The target was a bacterial transcriptional regulator of the HxlR family, a group of winged-helix DNA-binding proteins. The site combined a short loop, a pair of strands with the loop joining them, and the face of a helix. The binder was an antibody Fv.

Target sequence: MSTKNLYDGSCRIINSLNIISGKWKLPILCKLSPGNIRYNELKRQVRGITNIMLTRSLQELASHGLVVRIQHSNIPPHVEYGLTEHGKKLIPALDALKKWGEEQADFEQHEIKGYK

Starting binder: VH: DVQLQESGPSLVKPSQTLSLTCSVTGDSITNSSWSWIRKFPGNRLEYMGYVDQSGRISYNPSLKSRISITRDTSKNQYYLDLNSVTTEDTATYYCANHDFGYWGQGTLVTVSA VL: DIVLTQSPATLSVTPGNSVSLSCRASQSVYKYLHWYQQKSHESPRLLIKYATKRESGIPSRFSGSGSGTDFTLSINSVETEDFGMYFCQQSLSSPYTFGGGTKLEIK

The two are predicted to dock like this:
């Protein structure tokens, strides 16, 4: 029997990971956290992402109500992306995870040297 | 570019409903979120609420029992209704887009008997 | 609600001098803090968005700084057209809130 995710949805952290997981979604959310940003600038800041992957990732985040597309003008088109009001509630959690990740990196550098 | 213009009565009696219209030109109201803000005598600004791109509503909780924001996409307008007004609702009312980069000129509404 | 406290309430300045206006939030708003100018009989005008990003068409003598709870609007070499009210506003959490304003007036 192949292993599947055995969580029944009772752990909200796992549900959160199902929504925001993947190669690109967290980097995108981190770059949107300081405020709205134009598509091309967002692409430049998320290093290595293609147009196809950026558009798909933004559509997936929008389908979960986390990201909104803002069109300021039709001619010439000016499009920005930003966090929804609900998406902004994720910012404290992302900040906490970033801070823990920095501590983890320090721990691995100084405390677990020699397990290589 | 985007222009917003408020319209409606300048005088409303206590206990009545204050009704205002915001007419938007230069963009479709389905492309953004649209807000109402008011400025009281004494320079205090209050965010009242918005309607988003999909027509969803968010209200300032201090007003939620009295406020209604609606829109008519065919007229490119959105509306404010504020029920059961008192003299404390006397203010200049503004419509604005979601990032408050575009504001209407404002309309003074006085609530008095 | 997130309270924004602006200081000073009034700031008198001779044109040509530089000033700084303060906005302090009751809790972190990260970079979701914006600055507006309102002159007599006019609508508010967006100056700075997201703490530091000058809006298109705003003179370079205006600049913003800060994040979290402490924010500053700086005006280098104040001009006579700059006198009026200045407001900060947060957009992190609904209801969005405004500061009480700083009046910039000629000394």
């Amino acid at each position: 029997m192949s292993t599947k995710n055995l969580y029944d949805g009772s752990c909200r952290i796992i549900n959160s990971l199902n929504i925001i997981s993947g190669k690109w979604k967290l980097p995108i959310l981190c770059k949107l956290s300081p405020g709205n940003i134009r598509y091309n600038e967002l692409k430049r800041q998320v290093r290595g992402i293609t147009n196809i992957m950026l558009t798909r990732s933004l559509q997936e985040l929008a389908s979960h109500g986390l990201v909104v597309r803002i069109q300021h003008s039709n001619i010439p088109p000016h499009v920005e992306y930003g966090l929804t009001e609900h998406g902004k509630k994720l910012i404290p959690a992302l900040d906490a995870l970033k801070k823990w990740g920095e501590e983890q990196a320090d721990f691995e550098q100084h405390e677990i040297k020699g397990y290589k | 570019d985007v222009q917003l213009q408020e319209s409606g009565p300048s005088l409303v009696k206590p206990s009545q409903t204050l009704s205002l219209t915001c007419s938007v030109t230069g963009d479709s109201i389905t492309n953004s979120s649209w807000s109402w803000i008011r400025k009281f005598p004494g320079n205090r600004l209050e965010y009242m609420g918005y309607v988003d791109q999909s027509g969803r509503i968010s209200y300032n909780p201090s007003l939620k029992s009295r406020i209604s924001i609606t829109r008519d996409t065919s007229k490119n307008q959105y509306y404010l209704d504020l029920n059961s007004v008192t003299t404390e609702d006397t203010a200049t009312y503004y419509c604005a887009n979601h990032d408050f980069g575009y504001w209407g000129q404002g309309t003074l509404v006085t609530v008095s008997a | 609600d997130i309270v924004l406290t602006q200081s000073p309430a009034t700031l008198s300045v001779t044109p040509g001098n530089s000033v700084s206006l303060s906005c302090r939030a009751s809790q972190s708003v990260y970079k979701y803090l914006h600055w507006y100018q309102q002159k007599s009989h006019e609508s508010p005008r967006l100056l700075i968005k997201y703490a530091t990003k000058r809006e298109s068409g705003i003179p370079s003598r205006f600049s913003g700084s800060g994040s979290g709870t402490d924010f500053t609007l700086s005006i280098n070499s104040v001009e006579t057209e700059d006198f009026g009210m200045y407001f900060c506003q947060q957009s992190l959490s609904s209801p969005y809130t405004f500061g009480g304003g700083t009046k910039l007036e000629i000394k």

Binder residues carry H: or L: for the heavy or light chain, and target residues have no prefix. Numbering runs sequentially along each chain and follows no antibody scheme. All structures and outcomes were computed, and none was confirmed by experiment.

At the start, L:K31, L:Y32 and L:Y50 lay against the S33–N36 stretch, while L:Y30, L:Y32 and L:S91 met the helix bearing K88, I91 and P92. H:Q53 hydrogen-bonded to the backbone of R69. Each design was made from, and compared with, the best so far, called the template.

## Design 1: L:Y32→L

Following L:Y32→L, the complex showed about the same predicted binding. This CDR-L1 tyrosine had hydrogen-bonded to the S33 backbone and packed against S33, G35, K88 and I91. Leucine, with neither a ring nor a side-chain donor, touched G65 in a different pose. The tie therefore did not show that leucine could do the tyrosine's job, and the template stayed.

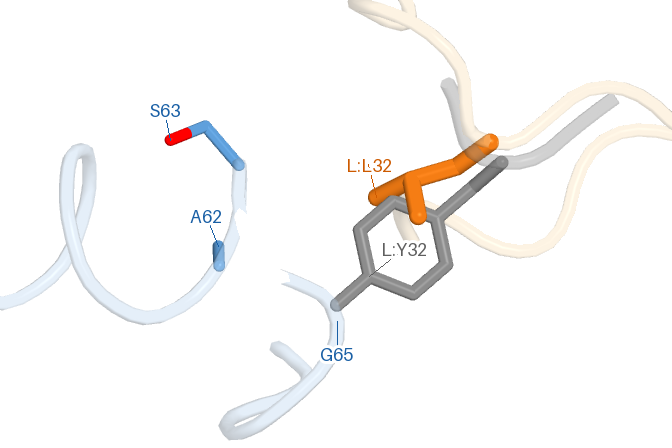
L:Y32→L near A62, S63 and G65, with the old binder overlaid on the new pose; the old side chain is gray, the new one orange and target residues blue. Throughout, dashed lines are the polar contacts of just the one model drawn; the description keeps to bonds found in a majority of the models.

## Design 2: L:Y32→W and L:Y50→F

With L:Y32→W and L:Y50→F, the binder was predicted to bind more strongly than the template. Tryptophan, a broader ring that can also donate a hydrogen bond, kept the tyrosine's contacts and reached L83. In CDR-L2, phenylalanine still lay against G35 and N36 but gave up the hydrogen bond to N36. Elsewhere, H:D27 engaged S73. Neither edit could be credited alone, and both entered the template.

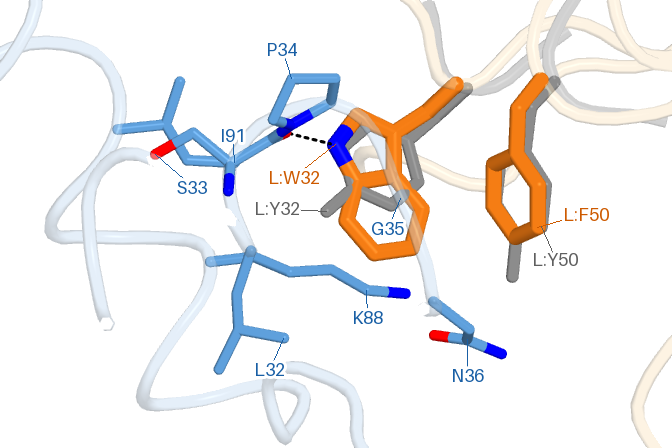
L:Y32→W and L:Y50→F beside L32–N36, K88 and I91.

## Design 3: L:F50→L

The binder with L:F50→L was expected to bind far less avidly than the template. Leucine packed against P34 and G35 instead of G35 and N36. L:K31 lost P34 and L:W32 lost L83, and new contacts from H:H98 to E85 and L:L92 to I91 did not compensate. A flat ring probably covered the exposed backbone around G35 better than a branched side chain. Phenylalanine was retained.

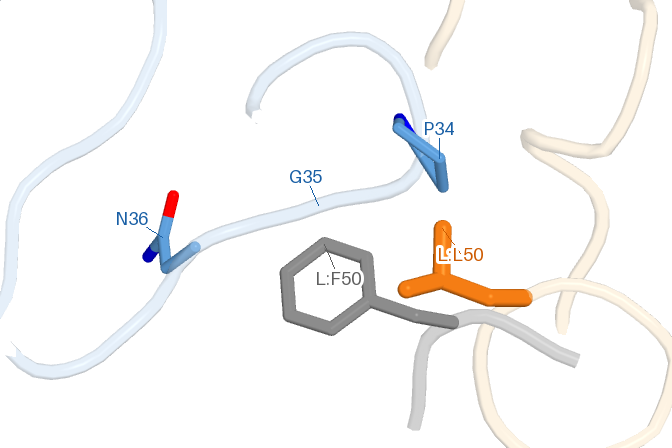
L:F50→L beside P34, G35 and N36.

## Design 4: L:W32→Q

The L:W32→Q change hurt predicted binding. Tryptophan had bridged the S33 region and the helix at K88 and I91, whereas glutamine hydrogen-bonded to the backbone of A62 and S63 in another pose. A side-chain donor without the ring's packing surface was apparently too little to hold the original arrangement, and the edit was dropped.

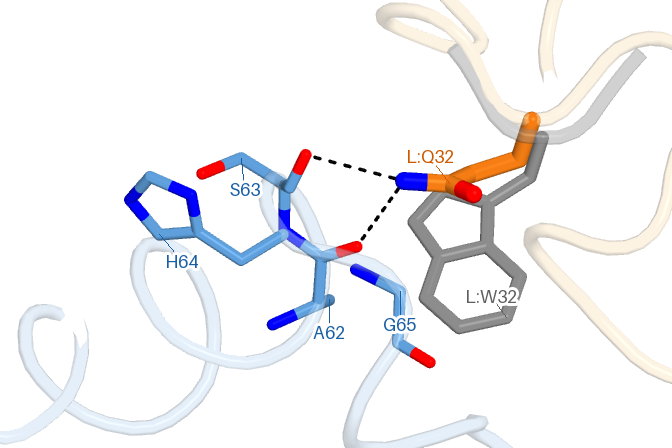
L:W32→Q near A62–G65, with the old binder overlaid on the new pose.

## Design 5: H:D27→S

Following H:D27→S, predicted binding was enhanced. The CDR-H1 aspartate had packed against and hydrogen-bonded to S73, while serine bonded to the backbone of Q71 and H72. Around it, H:G26 and H:N31 formed backbone-to-backbone hydrogen bonds with N74 and Q71, respectively, and H:V2 packed against S73. The small, neutral hydroxyl plausibly let the loops approach closely enough to pair. This design became the template.

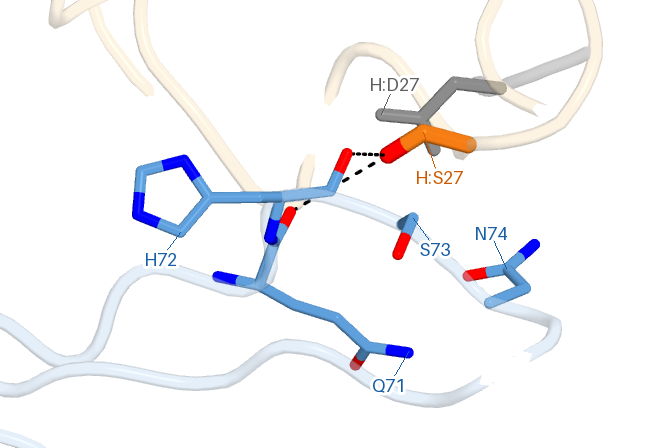
H:D27→S beside Q71, H72, S73 and N74.

## Design 6: L:Y30→N

Following L:Y30→N, the complex showed severely impaired binding in the prediction. The CDR-L1 tyrosine had rested on I91, P92 and D95, but with asparagine the binder could not be placed reliably. A short amide offers little cover for isoleucine and proline, which may have contributed. The template was unchanged.

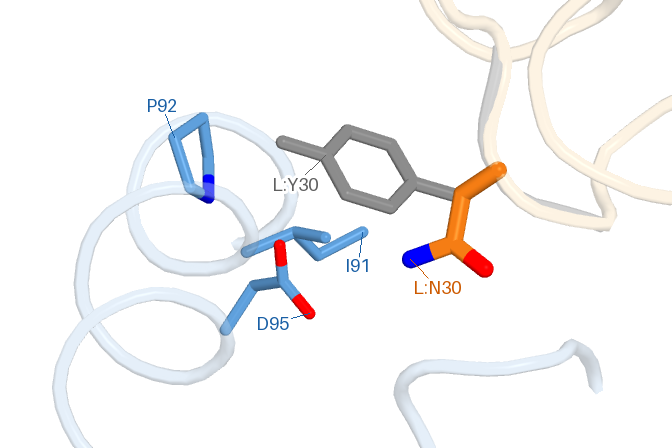
L:Y30→N near I91, P92 and D95, with the variant overlaid on the template's pose.

## Design 7: L:K49→R

With L:K49→R, the binder was computed to bind more strongly than the template. This framework position formed a salt bridge with E80 both before and after. H:D99 and H:F100 gained packing against I70, H:Y50 hydrogen-bonded to E85, and the like charges of H:D99 and E80 were no longer close. Arginine's longer reach may have allowed this favorable adjustment while preserving the ion pair. The edit was carried forward.

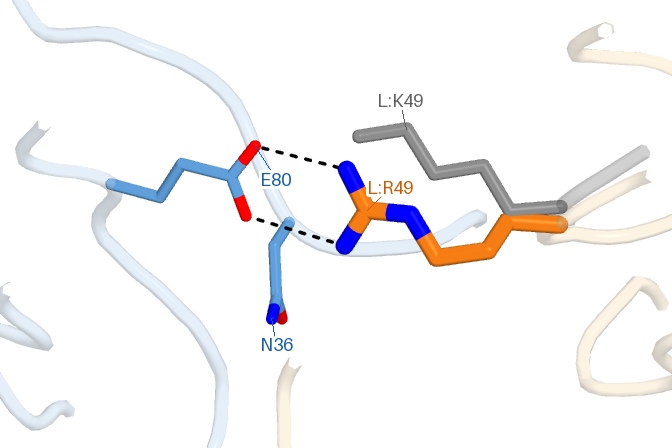
L:K49→R beside N36 and E80.

## Design 8: L:W32→D

The binder with L:W32→D was expected to bind much less avidly than the template. The indole had covered S33, P34, G35, K88 and I91, and no dependable pose emerged without it. Aspartate could neither supply that surface nor donate to the S33 backbone, and the nearby positive charge of K88 evidently offered no rescue. Tryptophan stayed.

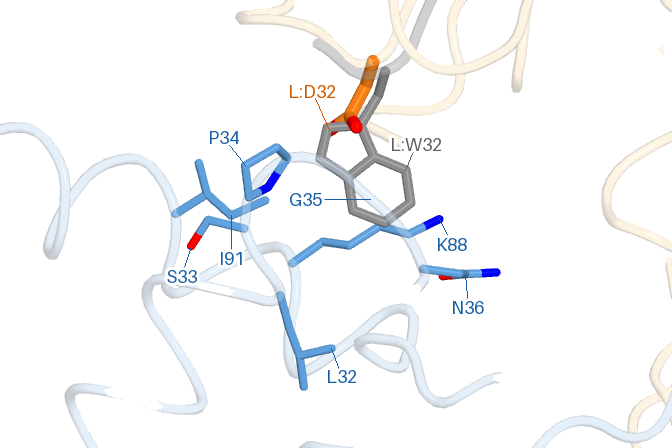
L:W32→D near L32–N36, K88 and I91, with the variant overlaid on the template's pose.

## Design 9: H:G26→E

The H:G26→E change was predicted to hurt binding. Glycine in CDR-H1 had paired its backbone with that of N74, which glutamate only grazed. The contacts of H:V2 with S73, H:S27 with H72 and H:Y50 with E85 disappeared, and H:D99 again approached E80. Close pairing probably depended on glycine's small size or backbone freedom, and glycine was kept.

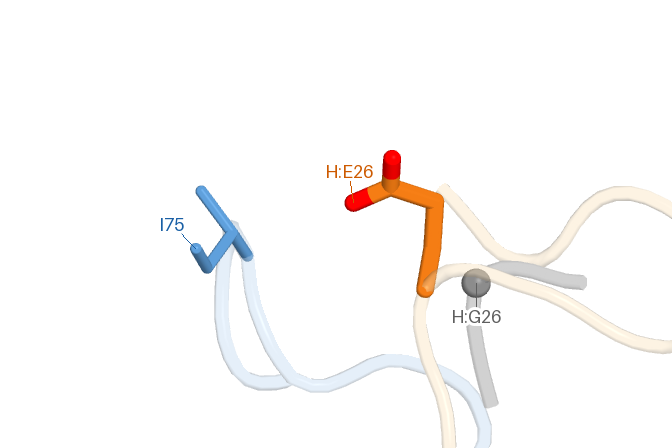
H:G26→E near I75.

## Design 10: H:D99→E and L:R49→K

Following H:D99→E and L:R49→K, modelled binding was essentially unaltered. In CDR-H3, the longer glutamate kept I70 and reached H72, while H:F100 lost its packing against both. Lysine retained only marginal contact with E80. At E85, H:H98 gained a hydrogen bond as H:Y50 traded its own for packing. Gains and losses may have cancelled, but the edits could not be separated, and neither was adopted.

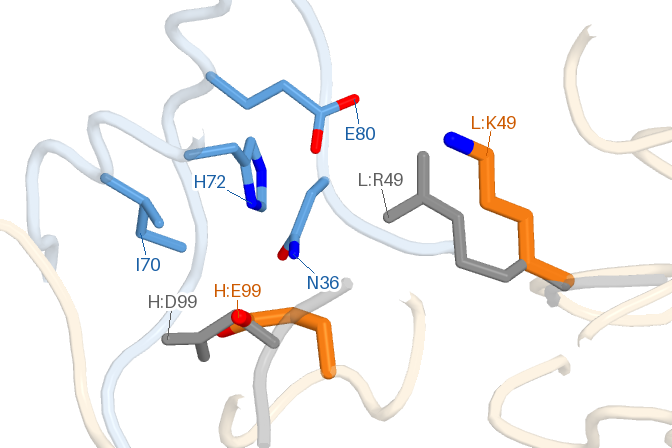
H:D99→E and L:R49→K near N36, I70, H72 and E80.

## Design 11: H:S27→E

Following H:S27→E, the complex showed impaired predicted binding. Serine's hydrogen bond to the H72 backbone gave way to glancing contact with Q71, H72 and S73. H:G26 lost N74, H:V2 lost S73, and L:W32 lost P34. Like the earlier aspartate, glutamate seemed to obstruct close pairing of the loops, whether through size or charge. Serine remained.

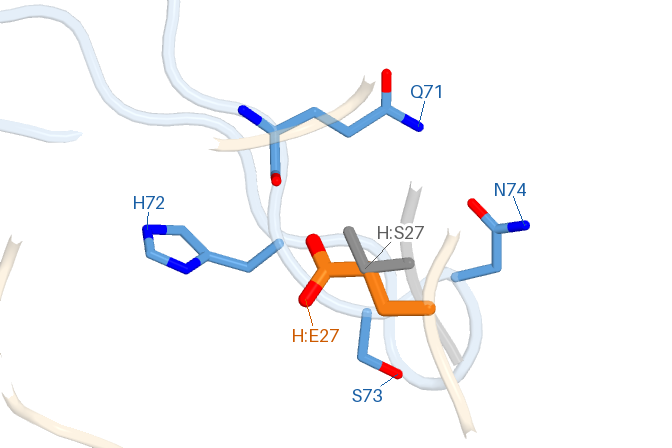
H:S27→E beside Q71, H72, S73 and N74.

## Design 12: H:Q53→I

With H:Q53→I, the binder was predicted to bind about as strongly as the template. This CDR-H2 position exchanged a hydrogen bond to the R69 backbone for packing against I70. The strand offered both polar and nonpolar partners, apparently of similar value, and the template kept its glutamine.

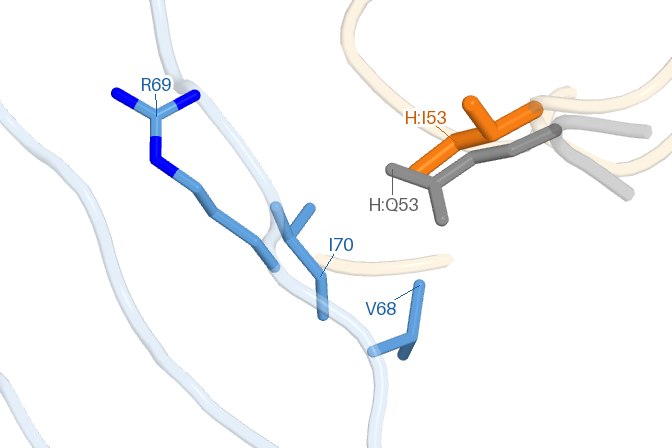
H:Q53→I beside V68, R69 and I70.

## Design 13: L:S94→M

The binder with L:S94→M was expected to bind about as avidly as the template. The CDR-L3 serine had hydrogen-bonded to E85 through its own backbone. Methionine hardly reached E85, and L:W32 lost its packing against P34. Those contacts seemed to contribute little, but the edit brought no advantage and was not kept.

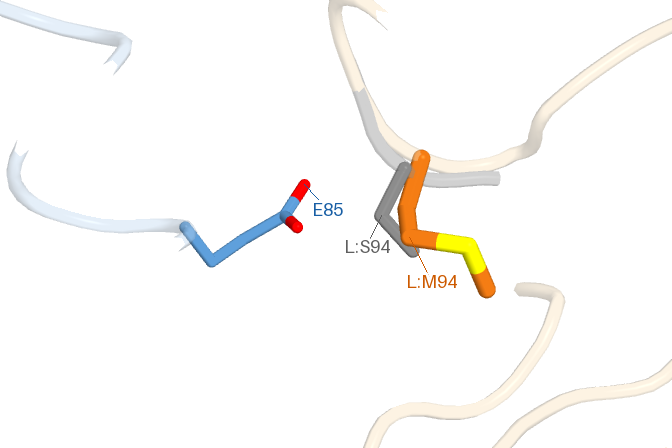
L:S94→M beside E85.

## Design 14: L:Y30→F

The L:Y30→F change greatly hurt predicted binding. Phenylalanine preserved the ring that had lain on I91, P92 and D95, yet the binder had no reliable placement. Only the hydroxyl had been removed, and it had shown no hydrogen bond to the target, so the contacts did not explain the loss. A ring alone was insufficient, and tyrosine stayed.

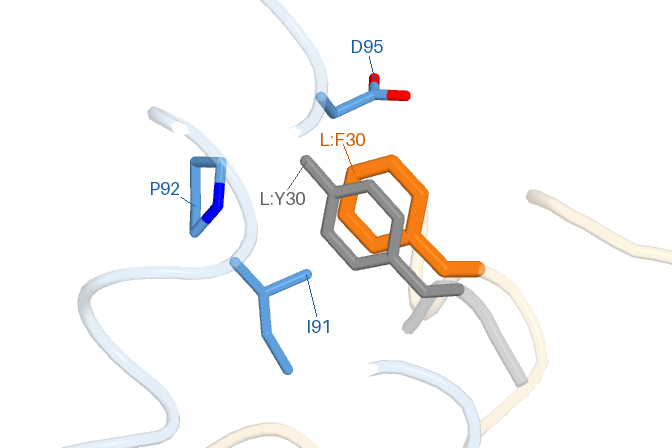
L:Y30→F near I91, P92 and D95, with the variant overlaid on the template's pose.

## Design 15: H:F100→N and L:Y30→R

Following H:F100→N and L:Y30→R, predicted binding was sharply reduced. The CDR-H3 phenylalanine had spanned I70, Q71, H72 and E80, of which asparagine kept only H72. Arginine retained I91 and formed a salt bridge with D95 but lost P92. H:Q53 gained packing against V68, while H:S27 lost its bond to H72. The new ion pair apparently could not offset the lost aromatic packing, although either edit might have dominated. Both were discarded.

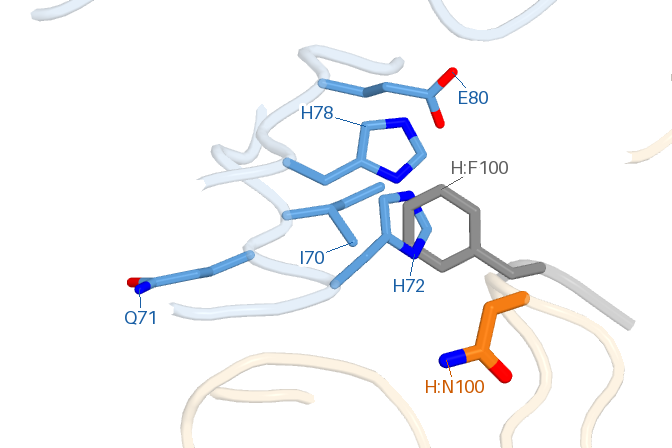
H:F100→N beside I70, Q71, H72, H78 and E80.

## Design 16: H:S27→T and L:Y30→T

Following H:S27→T and L:Y30→T, the complex showed greatly impaired predicted binding. Serine had bonded to the H72 backbone and tyrosine had covered I91, P92 and D95, but the threonines yielded no trustworthy pose. Earlier replacements made L:Y30→T the likelier cause, leaving threonine's suitability at H:27 unresolved. Neither edit was kept.

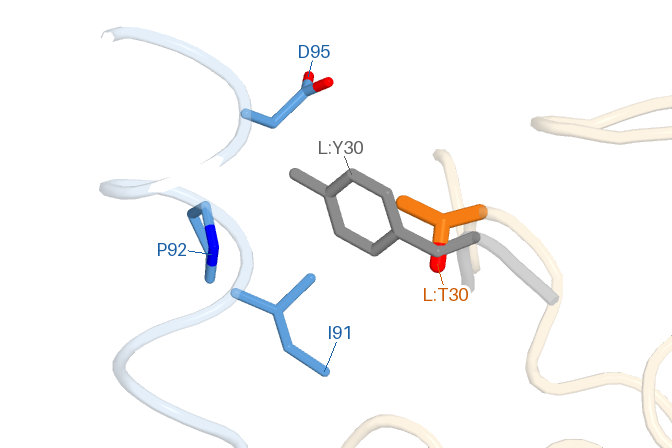
L:Y30→T near I91, P92 and D95, with the variant overlaid on the template's pose.

The best overall was design 7, which carried L:Y32→W, L:Y50→F, H:D27→S and L:K49→R. Its interface was modelled with confidence, and it was predicted to bind far better than the starting binder.

Final binder: VH: DVQLQESGPSLVKPSQTLSLTCSVTGSSITNSSWSWIRKFPGNRLEYMGYVDQSGRISYNPSLKSRISITRDTSKNQYYLDLNSVTTEDTATYYCANHDFGYWGQGTLVTVSA VL: DIVLTQSPATLSVTPGNSVSLSCRASQSVYKWLHWYQQKSHESPRLLIRFATKRESGIPSRFSGSGSGTDFTLSINSVETEDFGMYFCQQSLSSPYTFGGGTKLEIK

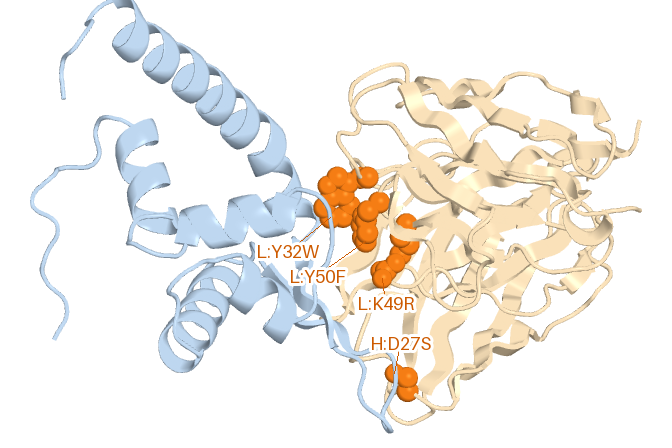
The whole final complex, with the target pale blue, the binder pale orange and side chains that differ from the start as orange spheres.

On the light chain, the predictions favored aromatic side chains: tyrosine specifically at L:30 over I91 and P92, tryptophan at L:32 between S33 and the helix, and phenylalanine at L:50 against G35 and N36. A positive charge at L:49 suited E80, with arginine preferred when that position alone changed.

On the heavy chain, they favored glycine at H:26 and serine at H:27, small residues that allowed backbone hydrogen bonding along Q71–N74. H:F100 covered the I70–H72 stretch, though its contribution was never isolated. H:53 and L:94 each tolerated a hydrophobic replacement without gain.

The predictions argued against replacing L:Y30, even with phenylalanine, against glutamine or aspartate at L:32, against leucine at L:50, and against acidic side chains at H:26 or H:27.